Mutating a minibinder against a CMP/dCMP-type deaminase domain-containing protein

Target, a CMP/dCMP-type deaminase domain-containing protein: MTKLEDLSEFDQKMFNEAHNTAVRALECNEVPVGCVFVYKGEIIGRGHNDVNRMCNPTLHAEIVAVEDVTRWCESNKKDLNEVFSNCDVYVNLEPCCMCSSALYQLKVKRVIFGAPNERFGGMGSVMSNDDFKHTSTIRIIPNVDVERPIQLLRDFYKQENPFAPEEKRKTRNKLPAREGVE

Starting binder: MTREEKEELFKKVFPDAFEVYEKLKKKTGKLSPKERYLIDELFGYIQGLVDRIKNGNSFLINLFF

Here is the predicted structure of the unmutated complex.
């Protein structure tokens, strides 16, 4: 496991930005996943889970952040492929298979992720770089600062009605709108 | 859209995730509980992608096509 302080000072700052973005998701009653895209030392895209608000299971933090990057590219008249291929991605939870597929297709430069997503993760848990049919150049730095993301997930599930039957709470964790550890 | 048309769209946008979905789909009748949750999650993504497009959000299509 990689501790946060083992990263460069800049990478620590950017991972903390992803963490802080995840905290905002928690405050909005969303699965607390946050993501930032960094290009040439600048955050150019940011997002947290928006699944519950939008009633759509594709609105994971990474997809929201990708859309933010595309808006940045349009506003700055930058080529999408050039920008994404030079992005470092910081996210507090291992990207799911859907988001991993997107990041591999975009050919992002590097992904730094926090807690493993054992049930749905596409970067080591359910599938990995070697499982995809096309060559990937993404450098993956996994399992950075695992404790804080896990605590955020615990805090999220405590916000559910504590008097609800246990069976009911477990069923809600099966919904495609939710990411992370049960 | 037919199920096949939805799946083809998902394959074009998220090909690696679609490959996982296809492997699990072909294993019907023998899926573990974890595999069942995963295939249900992936099907949710297929429907969610279609719903975004029906609501006028084409950014994923424009990005990957």
């Amino acid at each position: 496991m990689t501790k946060l302080e083992d990263l460069s000072e800049f990478d620590q700052k950017m991972f903390n930005e992803a963490h802080n973005t995840a905290v905002r998701a928690l405050e909005c009653n969303e699965v607390p996943v946050g993501c930032v895209f960094v290009y040439k030392g600048e955050i150019i895209g940011r997002g947290h889970n928006d699944v519950n608000r939008m009633c759509n299971p594709t609105l994971h933090a990474e997809i929201v952040a990708v859309e933010d990057v595309t808006r940045w590219c349009e506003s700055n008249k930058k080529d999408l492929n050039e920008v994404f291929s030079n992005c470092d991605v910081y996210v507090n939870l291992e990207p799911c298979c859907m988001c991993s597929s997107a990041l591999y297709q975009l050919k992002v430069k590097r992904v730094i992720f926090g807690a493993p997503n054992e049930r749905f993760g596409g970067m080591g848990s359910v599938m990995s770089n070697d499982d995809f049919k096309h060559t990937s150049t993404i450098r993956i730095i996994p399992n950075v600062d695992v404790e804080r993301p896990i605590q955020l997930l615990r805090d999220f599930y405590k916000q559910e009605n504590p008097f609800a039957p246990e069976e009911k709470r477990k069923t809600r964790n099966k919904l495609p709108a939710r990411e992370g550890v049960e | 859209m037919t199920r096949e048309e939805k799946e083809e769209l998902f394959k074009k946008v998220f090909p690696d995730a679609f490959e996982v979905y296809e492997k699990l789909k072909k294993k019907t009748g023998k899926l573990s509980p974890k595999e069942r949750y995963l295939i249900d999650e992936l099907f949710g993504y297929i429907q969610g992608l279609v719903d975004r497009i029906k609501n006028g959000n084409s950014f994923l299509i424009n990005l990957f096509f």

Every structure and every effect on binding described here is a computational prediction, not a measurement.

1. Q: Glu41Arg in the binder: keep or toss, going by predicted binding? A: Toss; predicted binding is far worse than for the reference, the best design so far, which here is the starting binder. Both side chains at this helix 3 position rest against target Phe120, while binder Phe14 loses touch with target Ile63. The charge reversal may be unfavorable, but the contacts alone do not explain so large a drop.

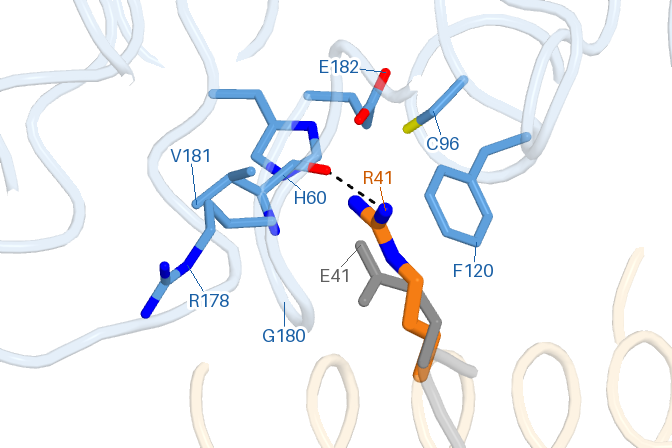
Glu41Arg near target His60, Cys96 and Phe120, with the old side chain gray, the new one orange and target residues blue. In every panel, a dashed line is a polar contact in that particular model; some don't hold up in repeat predictions, and the text doesn't count them.

2. Q: Is it correct to say that the Phe14Ser and Leu38Tyr candidate outperforms the reference? A: No; it is predicted to bind far less well. In the reference, binder loop residue Phe14 nestles among target Ile63, Met98, Ser101 and Ala102, and binder Leu38, in helix 3, meets target Phe120 and Val126. The candidate cannot be placed reliably. Serine may supply too little nonpolar surface, or tyrosine too much bulk.

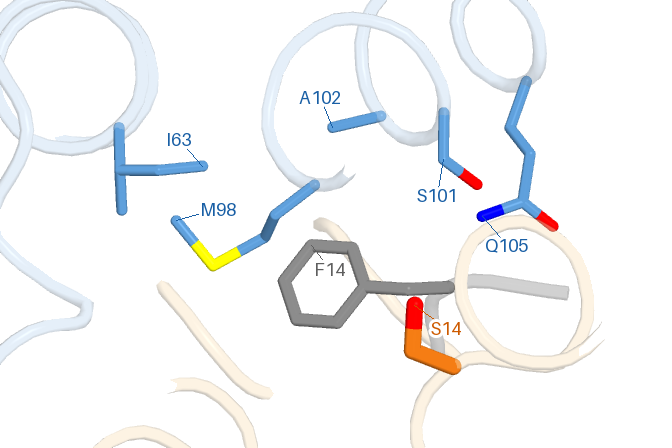
Phe14Ser, overlaid on the reference pose, near target Ile63, Met98 and Ala102.

3. Q: Would Pro15Thr with Gly44Gln tighten or loosen the grip on the target? A: Loosen it greatly, by prediction. Binder Pro15, in helix 2, lies against target Gln105, and binder Gly44, in helix 3, grazes target Pro57. No dependable arrangement emerges for the candidate. Losing proline's rigidity or crowding the space beside glycine could each be responsible.

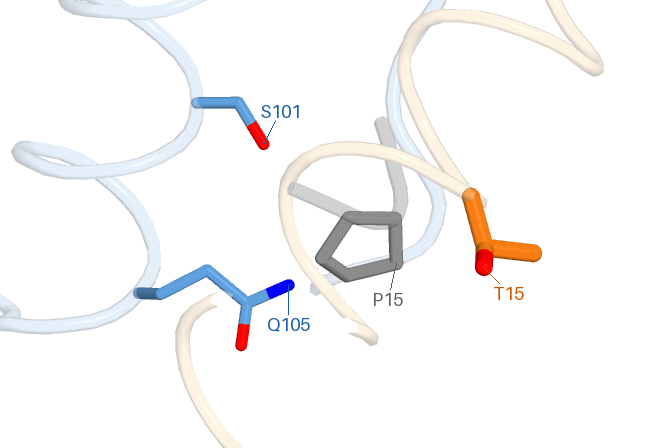
Pro15Thr beside target Ser101 and Gln105.

4. Q: Do Arg52Lys and Leu63Ile reduce the binder's affinity? A: Yes, predicted affinity falls sharply. Binder Arg52, in helix 3, packs against and hydrogen-bonds to target Thr58 and forms a salt bridge with target Glu67. Binder Leu63, in helix 4, touches target Leu106. The new contacts are uncertain. Lysine keeps the charge but lacks arginine's broad hydrogen-bonding group, and isoleucine branches nearer the backbone; either difference might matter.

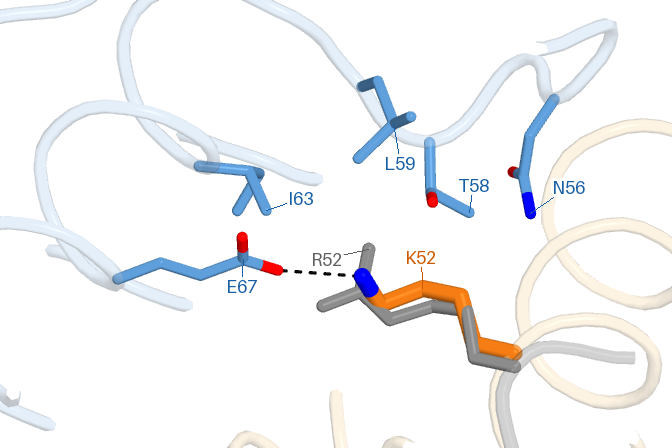
Arg52Lys near target Asn56, Thr58 and Glu67.

5. Q: Are Phe14Met and Arg52Val likely to hurt the interaction? A: Yes, they are expected to hurt it badly. The binder gives up both the ring facing target Met98 and Ala102 and the charged group reaching target Thr58 and Glu67. With two mutations and no trustworthy placement, their effects cannot be separated.

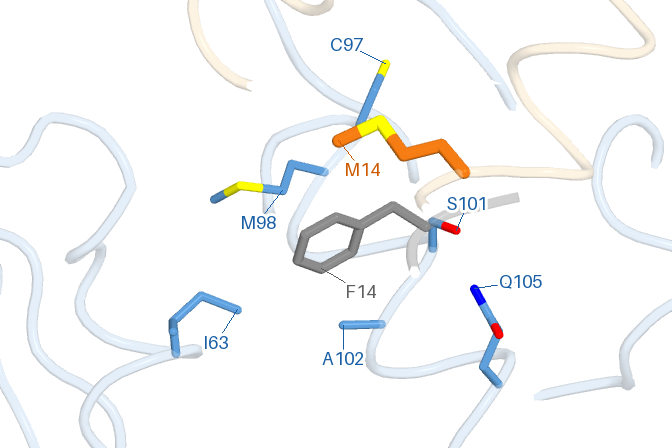
Phe14Met among target Ile63, Met98, Ser101 and Ala102.

6. Q: Phe14Gln alone: keep or toss? A: Toss; modelled binding worsens greatly. A polar amide replaces the ring that sits against target Ile63, Met98, Ser101 and Ala102, and the binder's position becomes uncertain. Along with the serine and methionine candidates, this single mutation suggests that the mostly nonpolar patch prefers a large aromatic side chain.

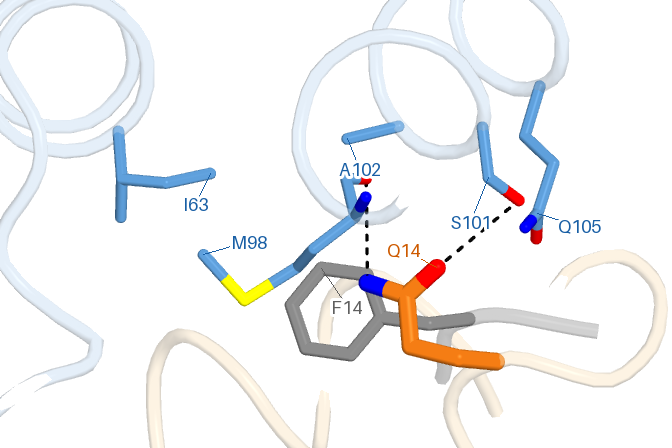
Phe14Gln near target Met98, Ser101 and Ala102.

7. Q: Does the candidate with Gly48Asn and Phe59Arg outperform the reference? A: No; it is predicted to underperform by a wide margin. In the reference, binder Gly48, in helix 3, makes a backbone hydrogen bond to target Asn56, and binder Phe59, in helix 4, covers target Val66 and Glu67. The candidate's contacts are unresolved. Asparagine may crowd a close approach, and arginine may be a poor substitute for nonpolar packing.

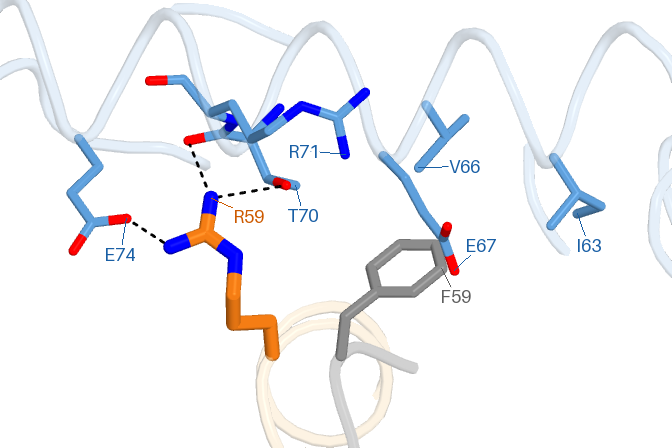
Phe59Arg near target Val66, Glu67, Thr70 and Arg71.

8. Q: Would Val20Arg with Leu49Gly tighten or loosen the grip? A: The computed grip is much looser. Binder Val20, in helix 2, leans on target Met127, while binder Leu49, in helix 3, only brushes target Thr58. No reliable complex results. A charge beside methionine could be costly, as could a flexible glycine within a helix.

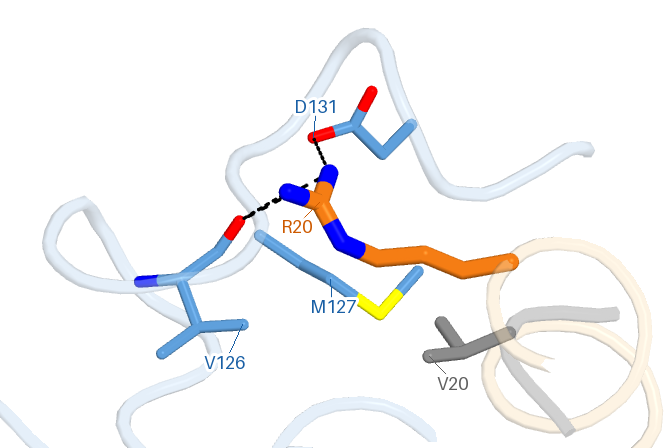
Val20Arg near target Val126, Met127 and Asp131.

9. Q: Does Phe64Tyr reduce affinity for the target? A: Yes, predicted affinity drops steeply. Binder Phe64, in helix 4, fits against target Ala102, Gln105 and Leu106, whereas the tyrosine version has no well-defined placement. Only a hydroxyl is added, so the site may lack either room or a hydrogen-bonding partner for it.

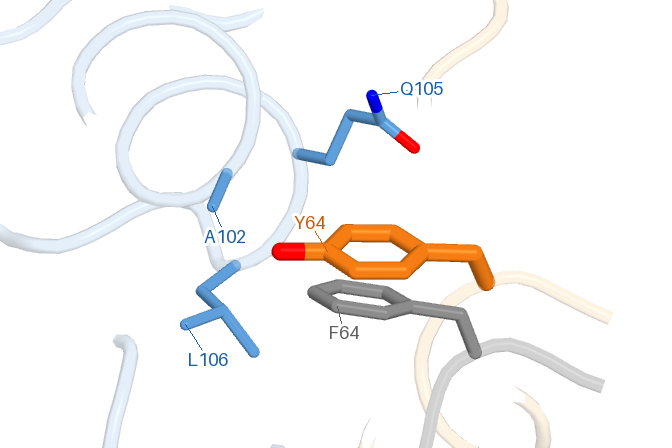
Phe64Tyr beside target Ala102, Gln105 and Leu106.

10. Q: Is Leu42Ala with Phe64Asp likely to hurt the interaction? A: Yes, the predicted harm is large. Binder Leu42, in helix 3, has only marginal contact with target Cys97, and the candidate's own contacts cannot be established. Aspartate brings a charge to the position facing target Ala102 and Leu106. That fits the dislike of polarity suggested by tyrosine, although the alanine may contribute too.

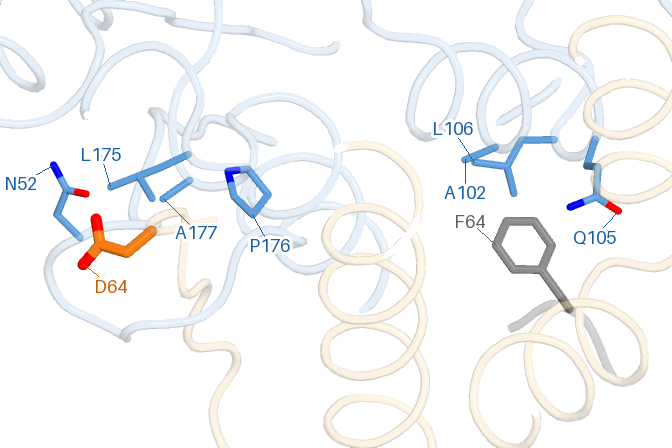
Phe64Asp, overlaid on the reference pose, near target Ala102, Gln105 and Leu106.

11. Q: Leu38Val with Leu63Met: keep or toss? A: Keep; predicted binding improves, and this candidate becomes the reference. Binder Val38 still meets target Phe120 and Val126, while binder Met63 trades target Leu106 for Thr70 and Phe84. Binder Leu42 and Tyr45 gain contact with target Phe120, and Tyr45 adds a hydrogen bond to target His60, though binder Phe14 loses target Ile63. Methionine's flexible reach may help, or the smaller valine may let helix 3 settle closer; neither is tested alone.

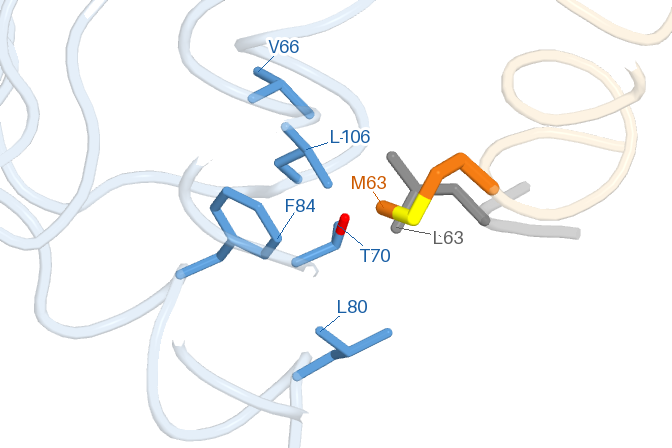
Leu63Met among target Thr70, Leu80, Phe84 and Leu106.

12. Q: Is it correct to say that Asp16Phe outperforms the reference? A: Yes; it is predicted to bind better and is carried forward in the new reference. This helix 2 position keeps its backbone hydrogen bond to target Ser101 and its packing with target Ser101 and Phe132. The ring gives up a hydrogen bond to target His134 but reaches target Tyr104 and Gln105. Broader packing on this partly aromatic surface probably outweighs the lost bond.

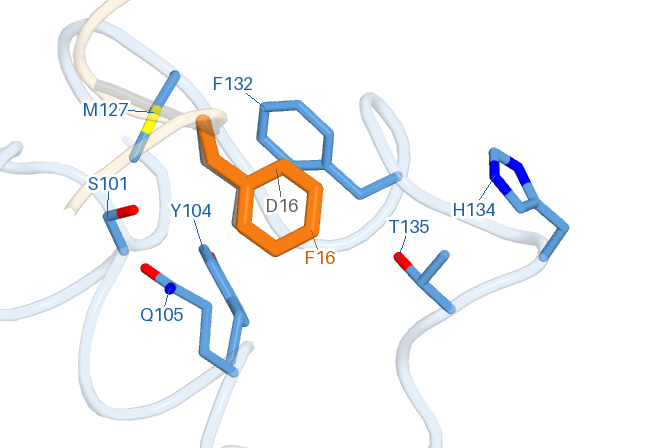
Asp16Phe near target Ser101, Tyr104, Phe132 and His134.

13. Q: Would Pro15Ser with Phe59Lys tighten or loosen the grip? A: It is expected to loosen greatly. In the reference, binder Pro15 touches target Gln105, and binder Phe59 spans target Val66, Glu67 and Thr70. The candidate finds no convincing position. As in earlier pairs, losing a rigid proline or a nonpolar ring may be costly, but neither effect is isolated.

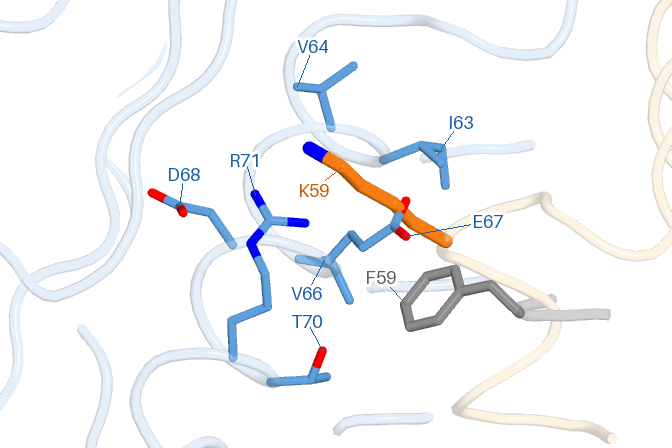
Phe59Lys, overlaid on the reference pose, near target Val66, Glu67 and Thr70.

14. Q: Does Phe59Ile reduce the binder's affinity? A: Yes, computed affinity is lower, so the reference stands. Isoleucine retains target Glu67 and Thr70 but loses Val66. Binder Met63 picks up that valine and releases target Phe84. Binder Phe14 regains target Ile63, and binder Arg52 recovers its salt bridge to target Glu67, yet these gains apparently do not make up for the broad ring.

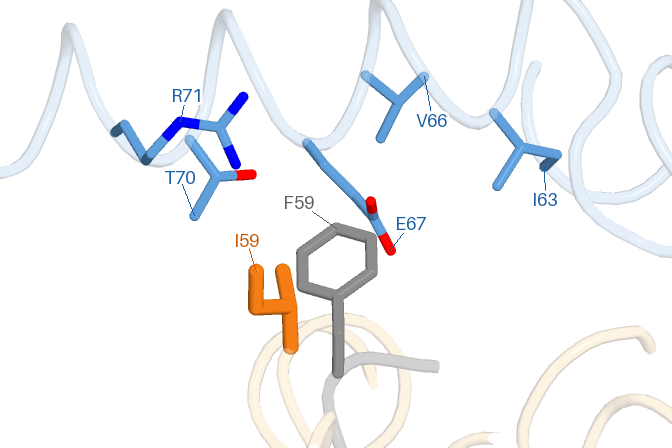
Phe59Ile beside target Val66, Glu67 and Thr70.

15. Q: Is Val13Gln likely to hurt the interaction? A: Yes, severely, according to the prediction. Binder Val13, in helix 1, makes a backbone hydrogen bond to target Gln105, which the new glutamine hardly reaches. The binder shifts: its Lys34 meets target Val126, but its Ala17 leaves target Cys97 and its Arg52 leaves target Thr58. A side chain can seemingly influence placement even where the contact runs through the backbone.

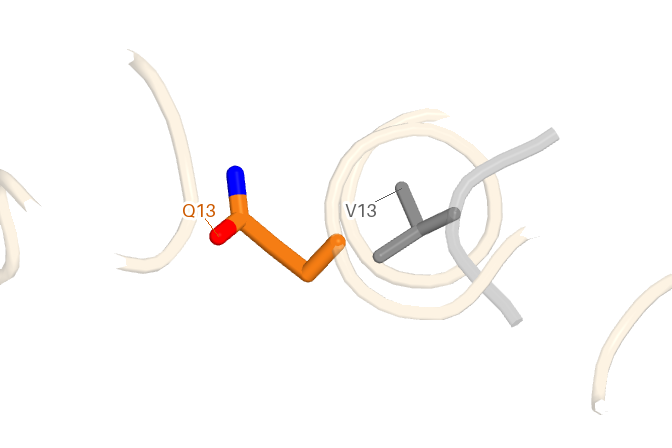
Val13Gln, with no target residue close enough to be drawn.

16. Q: Gly48Asn alone: keep or toss? A: Toss; predicted binding is far weaker. The reference has a backbone hydrogen bond from this glycine to target Asn56, while the candidate cannot be positioned with confidence. The mutation is now separated from Phe59Arg, and the result suggests there is little room here for a side chain.

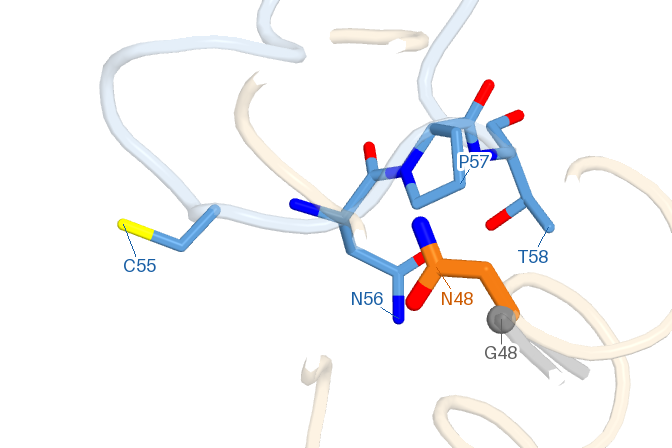
Gly48Asn, overlaid on the reference pose, near target Asn56, Pro57 and Thr58.

17. Q: Does the Val13Ile and Leu60Gly candidate outperform the reference? A: No; its modelled binding falls far short. In the reference, binder Val13 bonds to target Gln105, and binder Leu60, in helix 4, rests on target Ile63. The new geometry is uncertain. Glycine removes a nonpolar side chain and may destabilize the helix, though isoleucine's extra bulk could also matter.

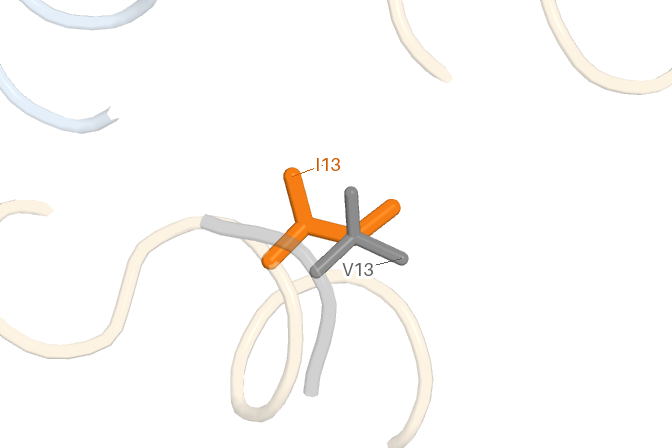
Val13Ile, overlaid on the reference pose, with no target residue near enough to be drawn.

18. Q: Would Arg36Gln with Tyr45Gln tighten or loosen the grip? A: Tighten it, by prediction, and both helix 3 mutations are kept. Binder position 36 has no consistent target contact before or after. Binder Gln45 loses tyrosine's contacts with target His60 and Cys96, keeps those with target Pro57, Met98 and Phe120, and adds a hydrogen bond to the backbone of Pro57. That bond may explain the gain, but removing the charge at position 36 could contribute.

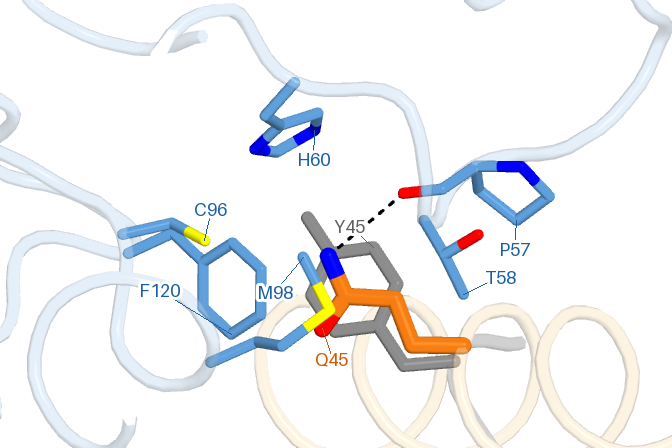
Tyr45Gln among target Pro57, His60, Met98 and Phe120.

The best design is candidate 18, which carries Asp16Phe, Arg36Gln, Leu38Val, Tyr45Gln and Leu63Met. Its interface is modelled with confidence, and it is predicted to bind far better than the starting binder.

Final binder: MTREEKEELFKKVFPFAFEVYEKLKKKTGKLSPKEQYVIDELFGQIQGLVDRIKNGNSFLINMFF

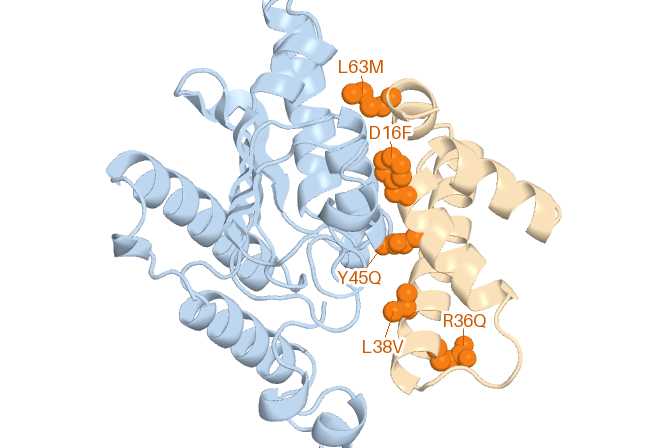
The whole final complex, with the target pale blue, the binder pale orange and side chains that differ from the start as orange spheres.

For this target, the predictions favor aromatic packing at four binder positions: Phe14 against target Met98 and Ala102, Phe16 against target Tyr104 and Phe132, Phe59 across target Val66, Glu67 and Thr70, and Phe64 against target Ala102 and Leu106. Each preference is supported by a single mutation.

Paired mutations give more tentative support to a compact valine at binder position 38 beside target Phe120 and Val126, a flexible methionine at 63 reaching target Thr70, Leu80 and Phe84, and a glutamine at 45 that can bond to the backbone of target Pro57. The predictions also favor retaining binder Val13, Glu41 and Gly48 and, less certainly, Pro15, Val20, Arg52 and Leu60.

They argue against polar replacements at binder positions 14 and 64, even tyrosine at 64, as well as isoleucine or possibly a positive charge at 59, arginine at 41, glutamine at 13, and asparagine at 48, where the binder's backbone meets target Asn56.